User: The target is holo-ACP synthase from Bradyrhizobium: MKRRGIRYLERLFTANEIDAGTNRRDAAGFFARRFAAKEACAKALGTGITGRVGWHDIDISTDGLGAPKIALSGGALRRARRLAPKDSKISAHVSFTTARGICLAIVVVEATAVSIERIS

The starting nanobody, numbered sequentially, is: QVQLVETGGGLVQPGGSLRLSCAASGFTFDPILIGWARQVPGKGLEWVSYIFLGVFIYYQDSVKGRFTISRDNAKSTVYLQMNSLKPEDTAVYYCATSNSLFGFLLGVGSWGQGTQVTVSS

Predicted complex (target, then binder):
Amino acid sequence: MKRRGIRYLERLFTANEIDAGTNRRDAAGFFARRFAAKEACAKALGTGITGRVGWHDIDISTDGLGAPKIALSGGALRRARRLAPKDSKISAHVSFTTARGICLAIVVVEATAVSIERIS
Amino acid sequence: QVQLVETGGGLVQPGGSLRLSCAASGFTFDPILIGWARQVPGKGLEWVSYIFLGVFIYYQDSVKGRFTISRDNAKSTVYLQMNSLKPEDTAVYYCATSNSLFGFLLGVGSWGQGTQVTVSS
Repeated sequence: MKRRGIRYLERLFTANEIDAGTNRRDAAGFFARRFAAKEACAKALGTGITGRVGWHDIDISTDGLGAPKIALSGGALRRARRLAPKDSKISAHVSFTTARGICLAIVVVEATAVSIERIS
Repeated sequence: QVQLVETGGGLVQPGGSLRLSCAASGFTFDPILIGWARQVPGKGLEWVSYIFLGVFIYYQDSVKGRFTISRDNAKSTVYLQMNSLKPEDTAVYYCATSNSLFGFLLGVGSWGQGTQVTVSS
């Protein structure tokens, strides 16, 4: 990766995302998918990427089975908590698809009630 | 606000070459996506080539090997070198930028006024 390219990557992606994507055969696709997911996540929060919801506030990773995961932090997490009912659990989910060189990401951010299984 | 000005269009014979330039101006010019689209007469708008994250380059299949996109960051200028031109390359060519991948691919972003390229005997 050229030094100019790494400057763009550091602006948009976390160190973990860069480490996971660097030296991959399809680095362009890897970063395009994560960029699309971050953009979709910010739109789901109702803000887009702003001074309050930054690129590094949204981290895209994979679990041990290869499924994509989203973690919110900083401004993104604060924004999600403002939208959610008090005492709710916030979850974010991502799915990718690629067709004809186009990468699509769909992100759903949800708030679910904390389970209280012994309700009168 | 980014402003984009295309130059370099014109009339050229089949097999000829043209170099399009897109000069950008604004406070900070560091777009995540910048590239070239064209509107072919009687058809819709289609992407020709673009640069993603400063380093990842896309080319439409019909122009691969004939067209080369490049960027001069010191001059805030993006180029499209068009070689081996064919009559089907006749179109209005637009420069476009965006910081949104979905917006860019859907045609939302900053666009120039366009420059006509005509390939004809």

Advisor: All structures and binding outcomes here are computed, not measured, and may be mistaken.

User: Could I57P cost the nanobody some of its grip on the target?

Advisor: No, the predicted grip tightens, and this becomes the reference, the design to beat. The starting nanobody has no reliable placement on the target, while this one does. P57, in CDR2, makes no lasting contact, so any help is presumably indirect, perhaps through proline stiffening the loop.

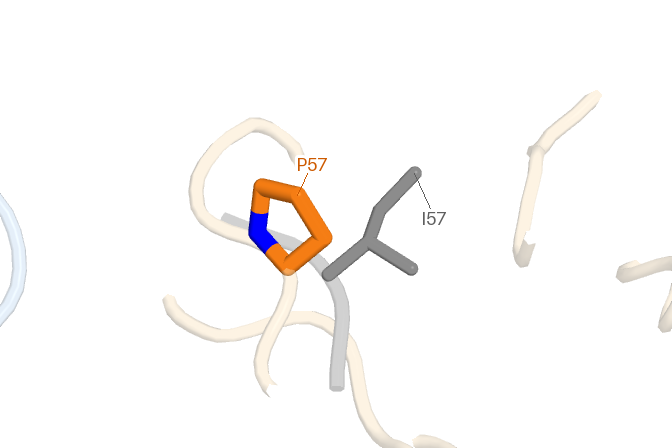
I57P, with the old side chain gray and the new one orange; target residues, blue in close-ups, are too distant to appear here. Here and below, any dashes link polar atoms that lie close in one sampled model; only those that persist from model to model count as bonds in the text.

User: Is L105V likely to strengthen binding?

Advisor: No, it probably weakens it. In CDR3, L105 lies against the target's A99, R100, I102 and L104. The variant cannot be placed reliably, perhaps because valine's shorter reach matters in this version of the loop.

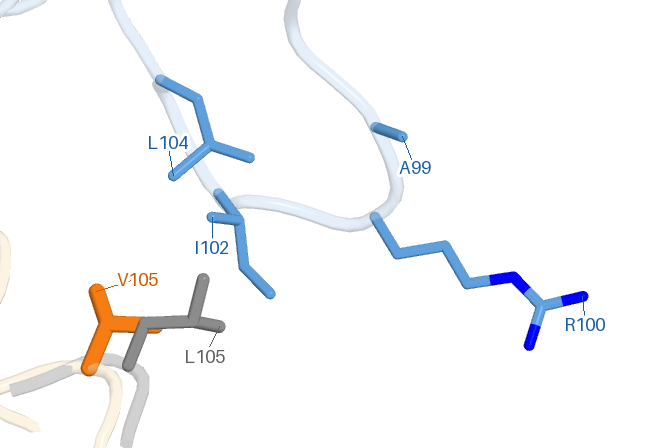
L105V beside target A99, R100, I102 and L104.

User: Consider Y50G. Does it raise, lower or preserve binding?

Advisor: It lowers predicted binding sharply. Y50 in CDR2 hydrogen-bonds to the backbone of target G101 and rests against I102. Glycine has neither the hydroxyl nor the ring, which may explain why no convincing complex emerges.

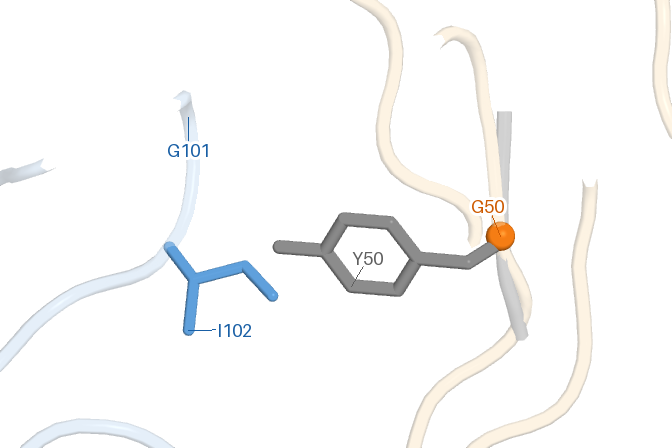
Y50G with target G101 and I102.

User: True or false: L53Y would boost affinity.

Advisor: False; predicted affinity falls steeply, and the docking becomes uncertain. L53 in CDR2 nestles against target L12 and F13. This greasy spot may suit leucine better than a larger ring with a polar tip.

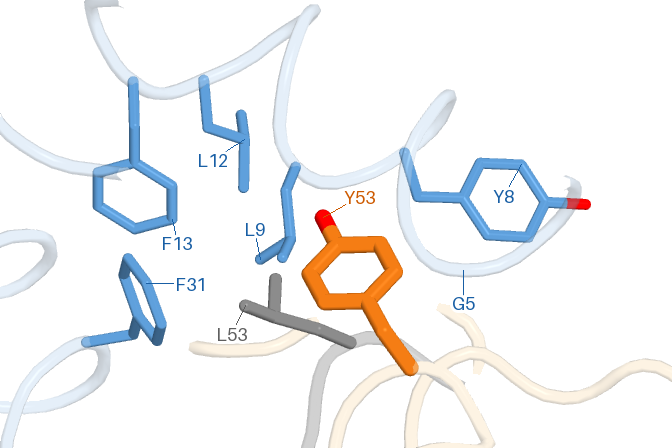
L53Y among target residues including Y8, L12 and F13.

User: Is the I32H variant expected to keep, gain or lose binding?

Advisor: It is likely to lose binding. I32 in CDR1 meets target L12 and F35, whereas the histidine variant finds no settled position. A polar ring plausibly makes a poor partner for these hydrophobic residues.

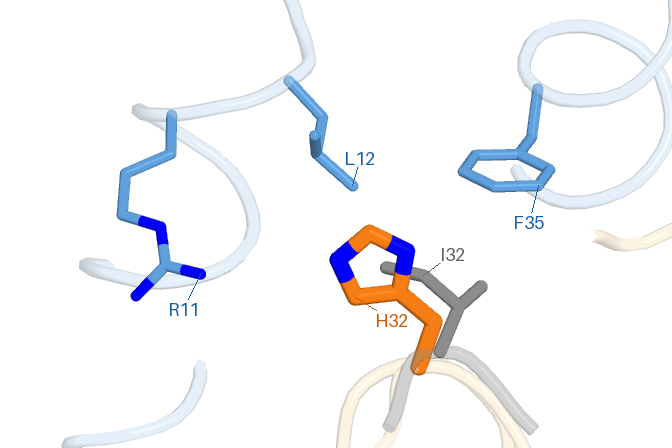
I32H near target R11, L12 and F35.

User: How would you describe the impact of F56I+S100Y?

Advisor: Strongly negative, most likely. F56 in CDR2 covers target A27, A28 and F31, while S100 in CDR3 hydrogen-bonds to target E39. The variant has no dependable fit. Losing the flat ring or crowding the glutamate could each be responsible.

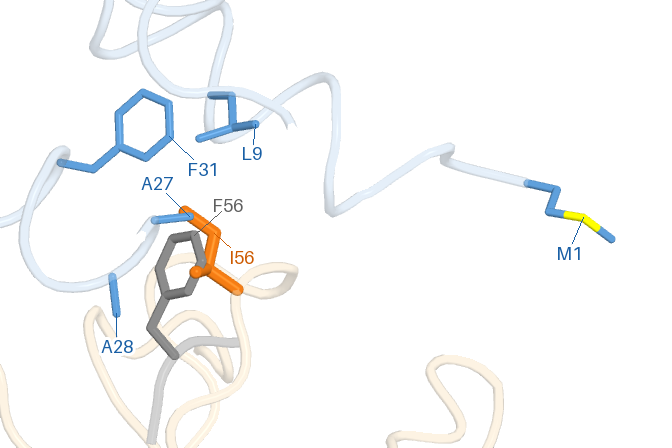
F56I with target residues including A27, A28 and F31.

User: Could D30S+F52M+F56L loosen the binder's hold?

Advisor: Yes, the modelled hold loosens greatly. D30 in CDR1 touches and hydrogen-bonds to target Y8. F52 in CDR2 sits against target F31, A32 and F35, sharing F31 with the binder's F56. No clear binding mode survives. Removing both rings from this helical surface looks costly, though no single swap can be blamed.

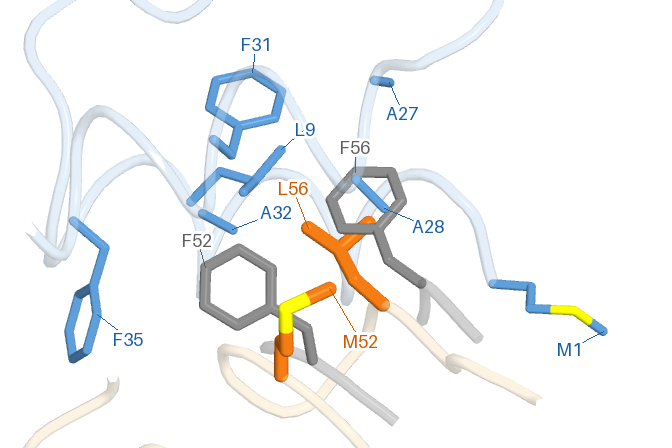
F52M and F56L facing target A27, A28, F31, A32 and F35.

User: Is Y58T+S100R+L101A likely to strengthen binding?

Advisor: No, it probably weakens it, leaving the placement unresolved. Y58 in CDR2 has no stable contact to lose, but L101 in CDR3 leans on target F35, A36 and I102, which alanine would cover poorly. Arginine at binder position 100 could in principle pair with target E39, yet it does not rescue this combination.

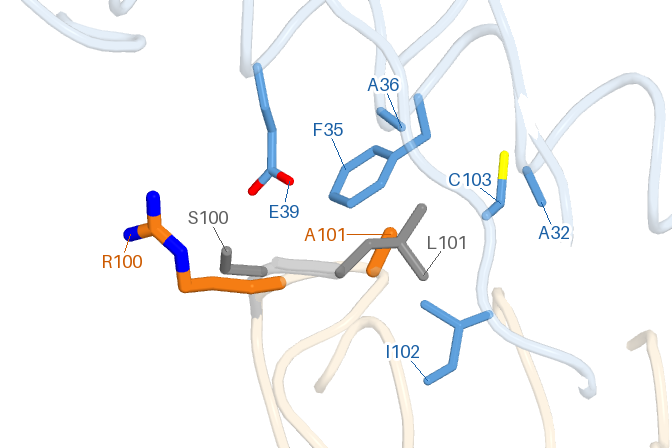
S100R and L101A near target F35, A36, E39 and I102.

User: Consider I32F+L101V+F104L. Does binding rise, fall or hold?

Advisor: It falls a long way in the prediction, with no credible docking. The swaps add bulk beside target L12 and F35, shorten the side chain bridging F35 and I102, and remove a CDR3 ring from I102. All remain hydrophobic, so shape seems to matter, but their effects cannot be separated here.

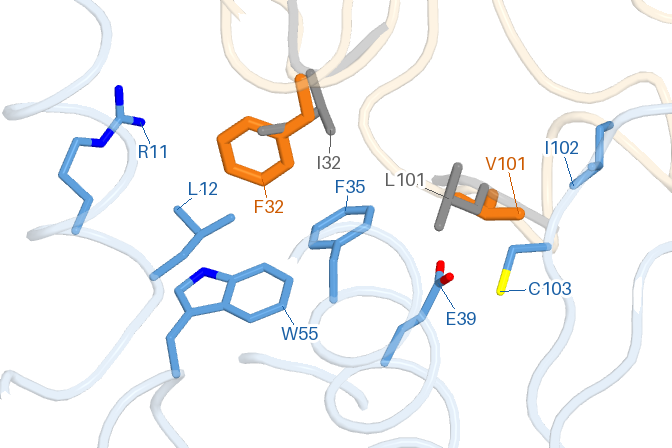
I32F and L101V with target residues including L12, F35 and I102.

User: True or false: S100A alone would boost affinity.

Advisor: False; computed affinity drops sharply, and the complex is no longer well defined. Alanine lacks only the hydroxyl that bonds to target E39, which suggests that a small polar group is valuable here. Its loss may also have contributed in the tyrosine and arginine rounds.

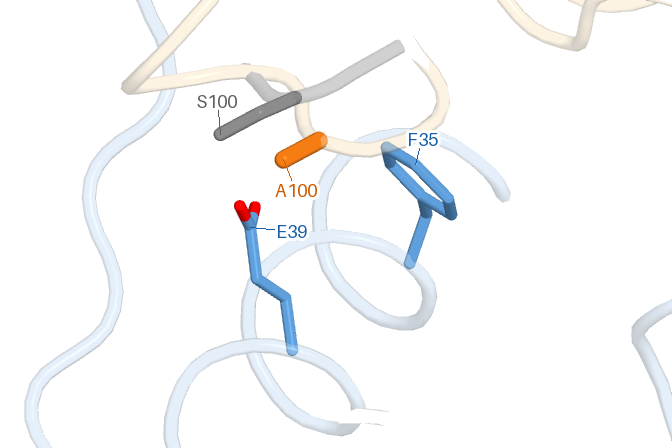
S100A beside target F35 and E39.

User: Should Y58F+L101F be expected to keep, gain or lose binding?

Advisor: It is likely to gain, and it becomes the reference, retaining I57P. Without its hydroxyl, binder residue 58 now settles against target A28, G29 and A32. F101 keeps leucine's contacts with target F35, A36 and I102, adds A32 and C103, and makes a backbone hydrogen bond to E39. The target's small alanines and glycine plausibly let flat rings lie close, though neither swap is tested alone.

Elsewhere, binder L45 gains a backbone hydrogen bond to target R100, while binder L53 and L105 lose touch with target F13 and I102, respectively.

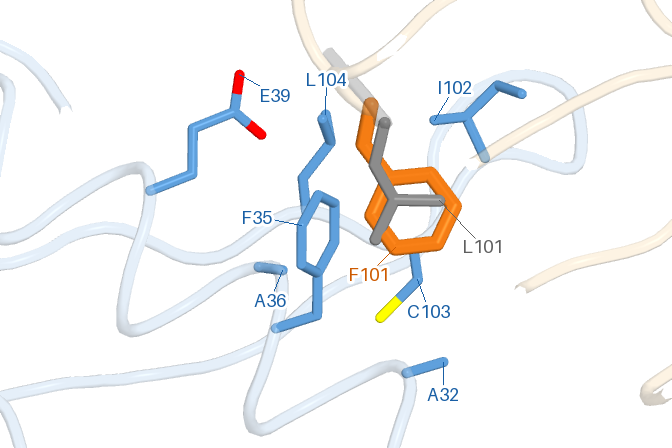
L101F among target A32, F35, A36, E39, I102 and C103.

User: What is the impact of G54N+F56G+F102L?

Advisor: Heavily negative, most likely, with no trustworthy placement. In the reference, G54 in CDR2 grazes target Y8, F56 spans target M1, A27, A28 and F31, and F102 in CDR3 rests on target K43. Stripping away F56 is a reasonable suspect, since every round replacing it fares badly, although always alongside other swaps.

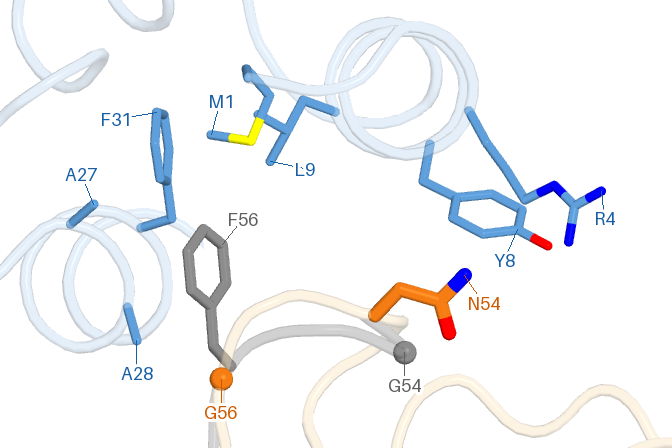
G54N and F56G near target M1, Y8, A27, A28 and F31.

User: Could P31W+L53N cost the binder some grip?

Advisor: Yes, the predicted grip weakens severely. P31 in CDR1 makes a backbone hydrogen bond to target Y8, and L53 presses on Y8 and L12. The variant has no clear docking. Tryptophan might distort the loop, and asparagine may be too polar for this patch.

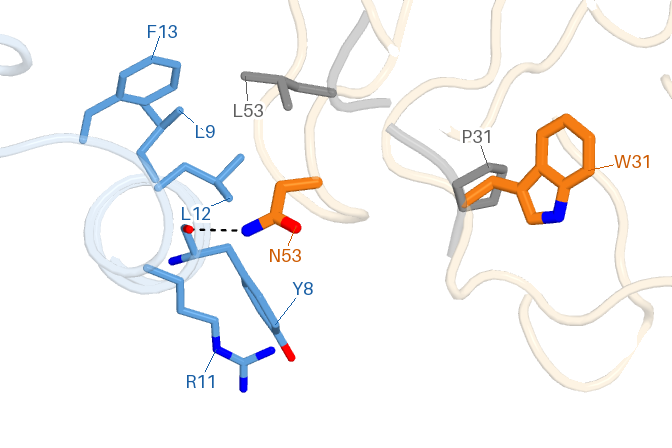
P31W and L53N beside target Y8, L9, R11, L12 and F13.

User: Is F102L+F104L+L105V likely to strengthen binding?

Advisor: No, it is probably neutral, so the reference stands. In CDR3, L102 gives up target K43 and just brushes E39, L104 keeps only a glancing contact with target I102, and V105 moves from target R100 and L104 onto I102.

The hydrogen bonds from binder D30 to target Y8 and binder L45 to target R100 disappear, but so does a close approach between two positive charges, binder R71 and target R4. These changes may offset each other. L105V is harmful alone in the earlier round, so its effect seems to depend on its surroundings.

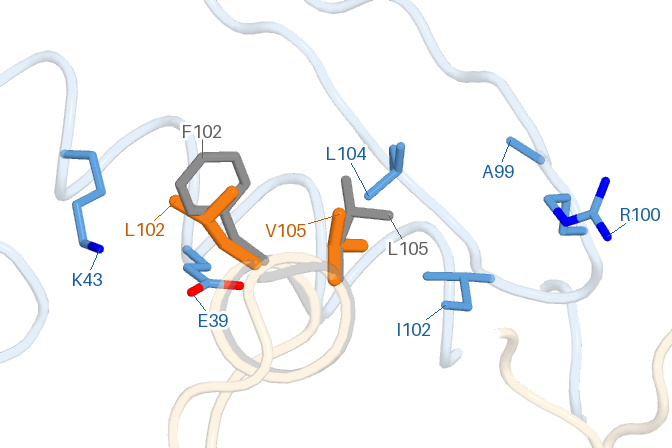
F102L and L105V with target E39, K43, R100, I102 and L104.

User: Consider I32P+F102L+F104L. Does it raise, lower or preserve binding?

Advisor: It raises predicted binding, making this the reference. P32 keeps isoleucine's contact with target F35. Binder L102 leaves target K43 and skims target L104, while binder L104 stays against target I102.

Binder L53 regains target F13, and L105 regains target I102. Lost are a D30 hydrogen bond to target Y8, the L45 bond to target R100 and Y50's contact with target I102. This exchange does not clearly explain the gain. Proline may steady CDR1 while staying compact and nonpolar, but no round isolates it.

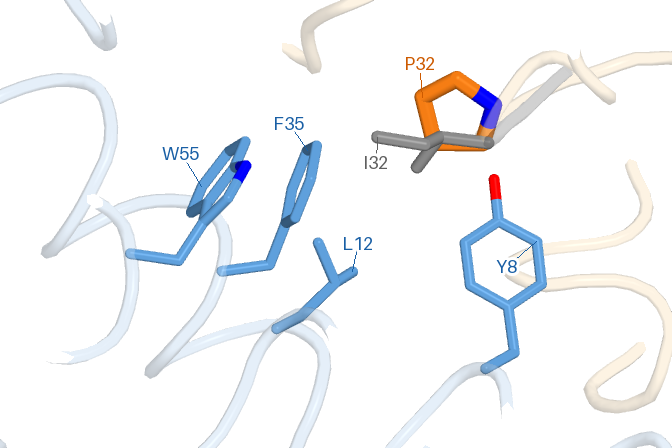
I32P near target Y8, L12, F35 and W55.

User: Which design comes out best overall?

Advisor: The one carrying I32P+I57P+Y58F+L101F+F102L+F104L. It is predicted to bind far better than the start, with moderate confidence in its interface.

Its sequence is: QVQLVETGGGLVQPGGSLRLSCAASGFTFDPPLIGWARQVPGKGLEWVSYIFLGVFPFYQDSVKGRFTISRDNAKSTVYLQMNSLKPEDTAVYYCATSNSFLGLLLGVGSWGQGTQVTVSS

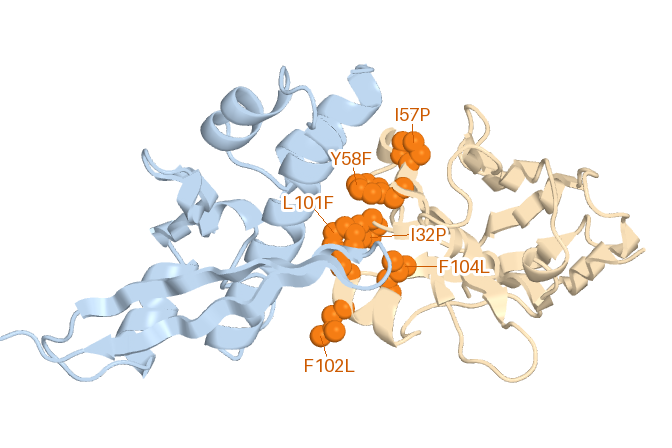
The final complex, with the target pale blue, the binder pale orange and side chains that differ from the start as orange spheres.

User: What does this target want from a binder?

Advisor: The predictions favor aromatic rings at binder positions 52, 56, 58 and 101, covering the target's helical surface from A27 to A36. They also favor leucine at 53 against target Y8, L12 and F13, a compact nonpolar residue at 32 beside target F35, and proline at 57 as indirect support. Binder W47, F101, L104 and L105 give target I102 hydrophobic cover.

The preferred polar residues are Y50, bonding to the backbone of target G101, and S100 beside target E39, although the final model shows that pair touching without a hydrogen bond.

The predictions argue against trimming binder Y50 or S100, or placing histidine at 32 or tyrosine at 53. On the weaker evidence of combined swaps, they also discourage removing the rings at 52 and 56 or shrinking residue 101.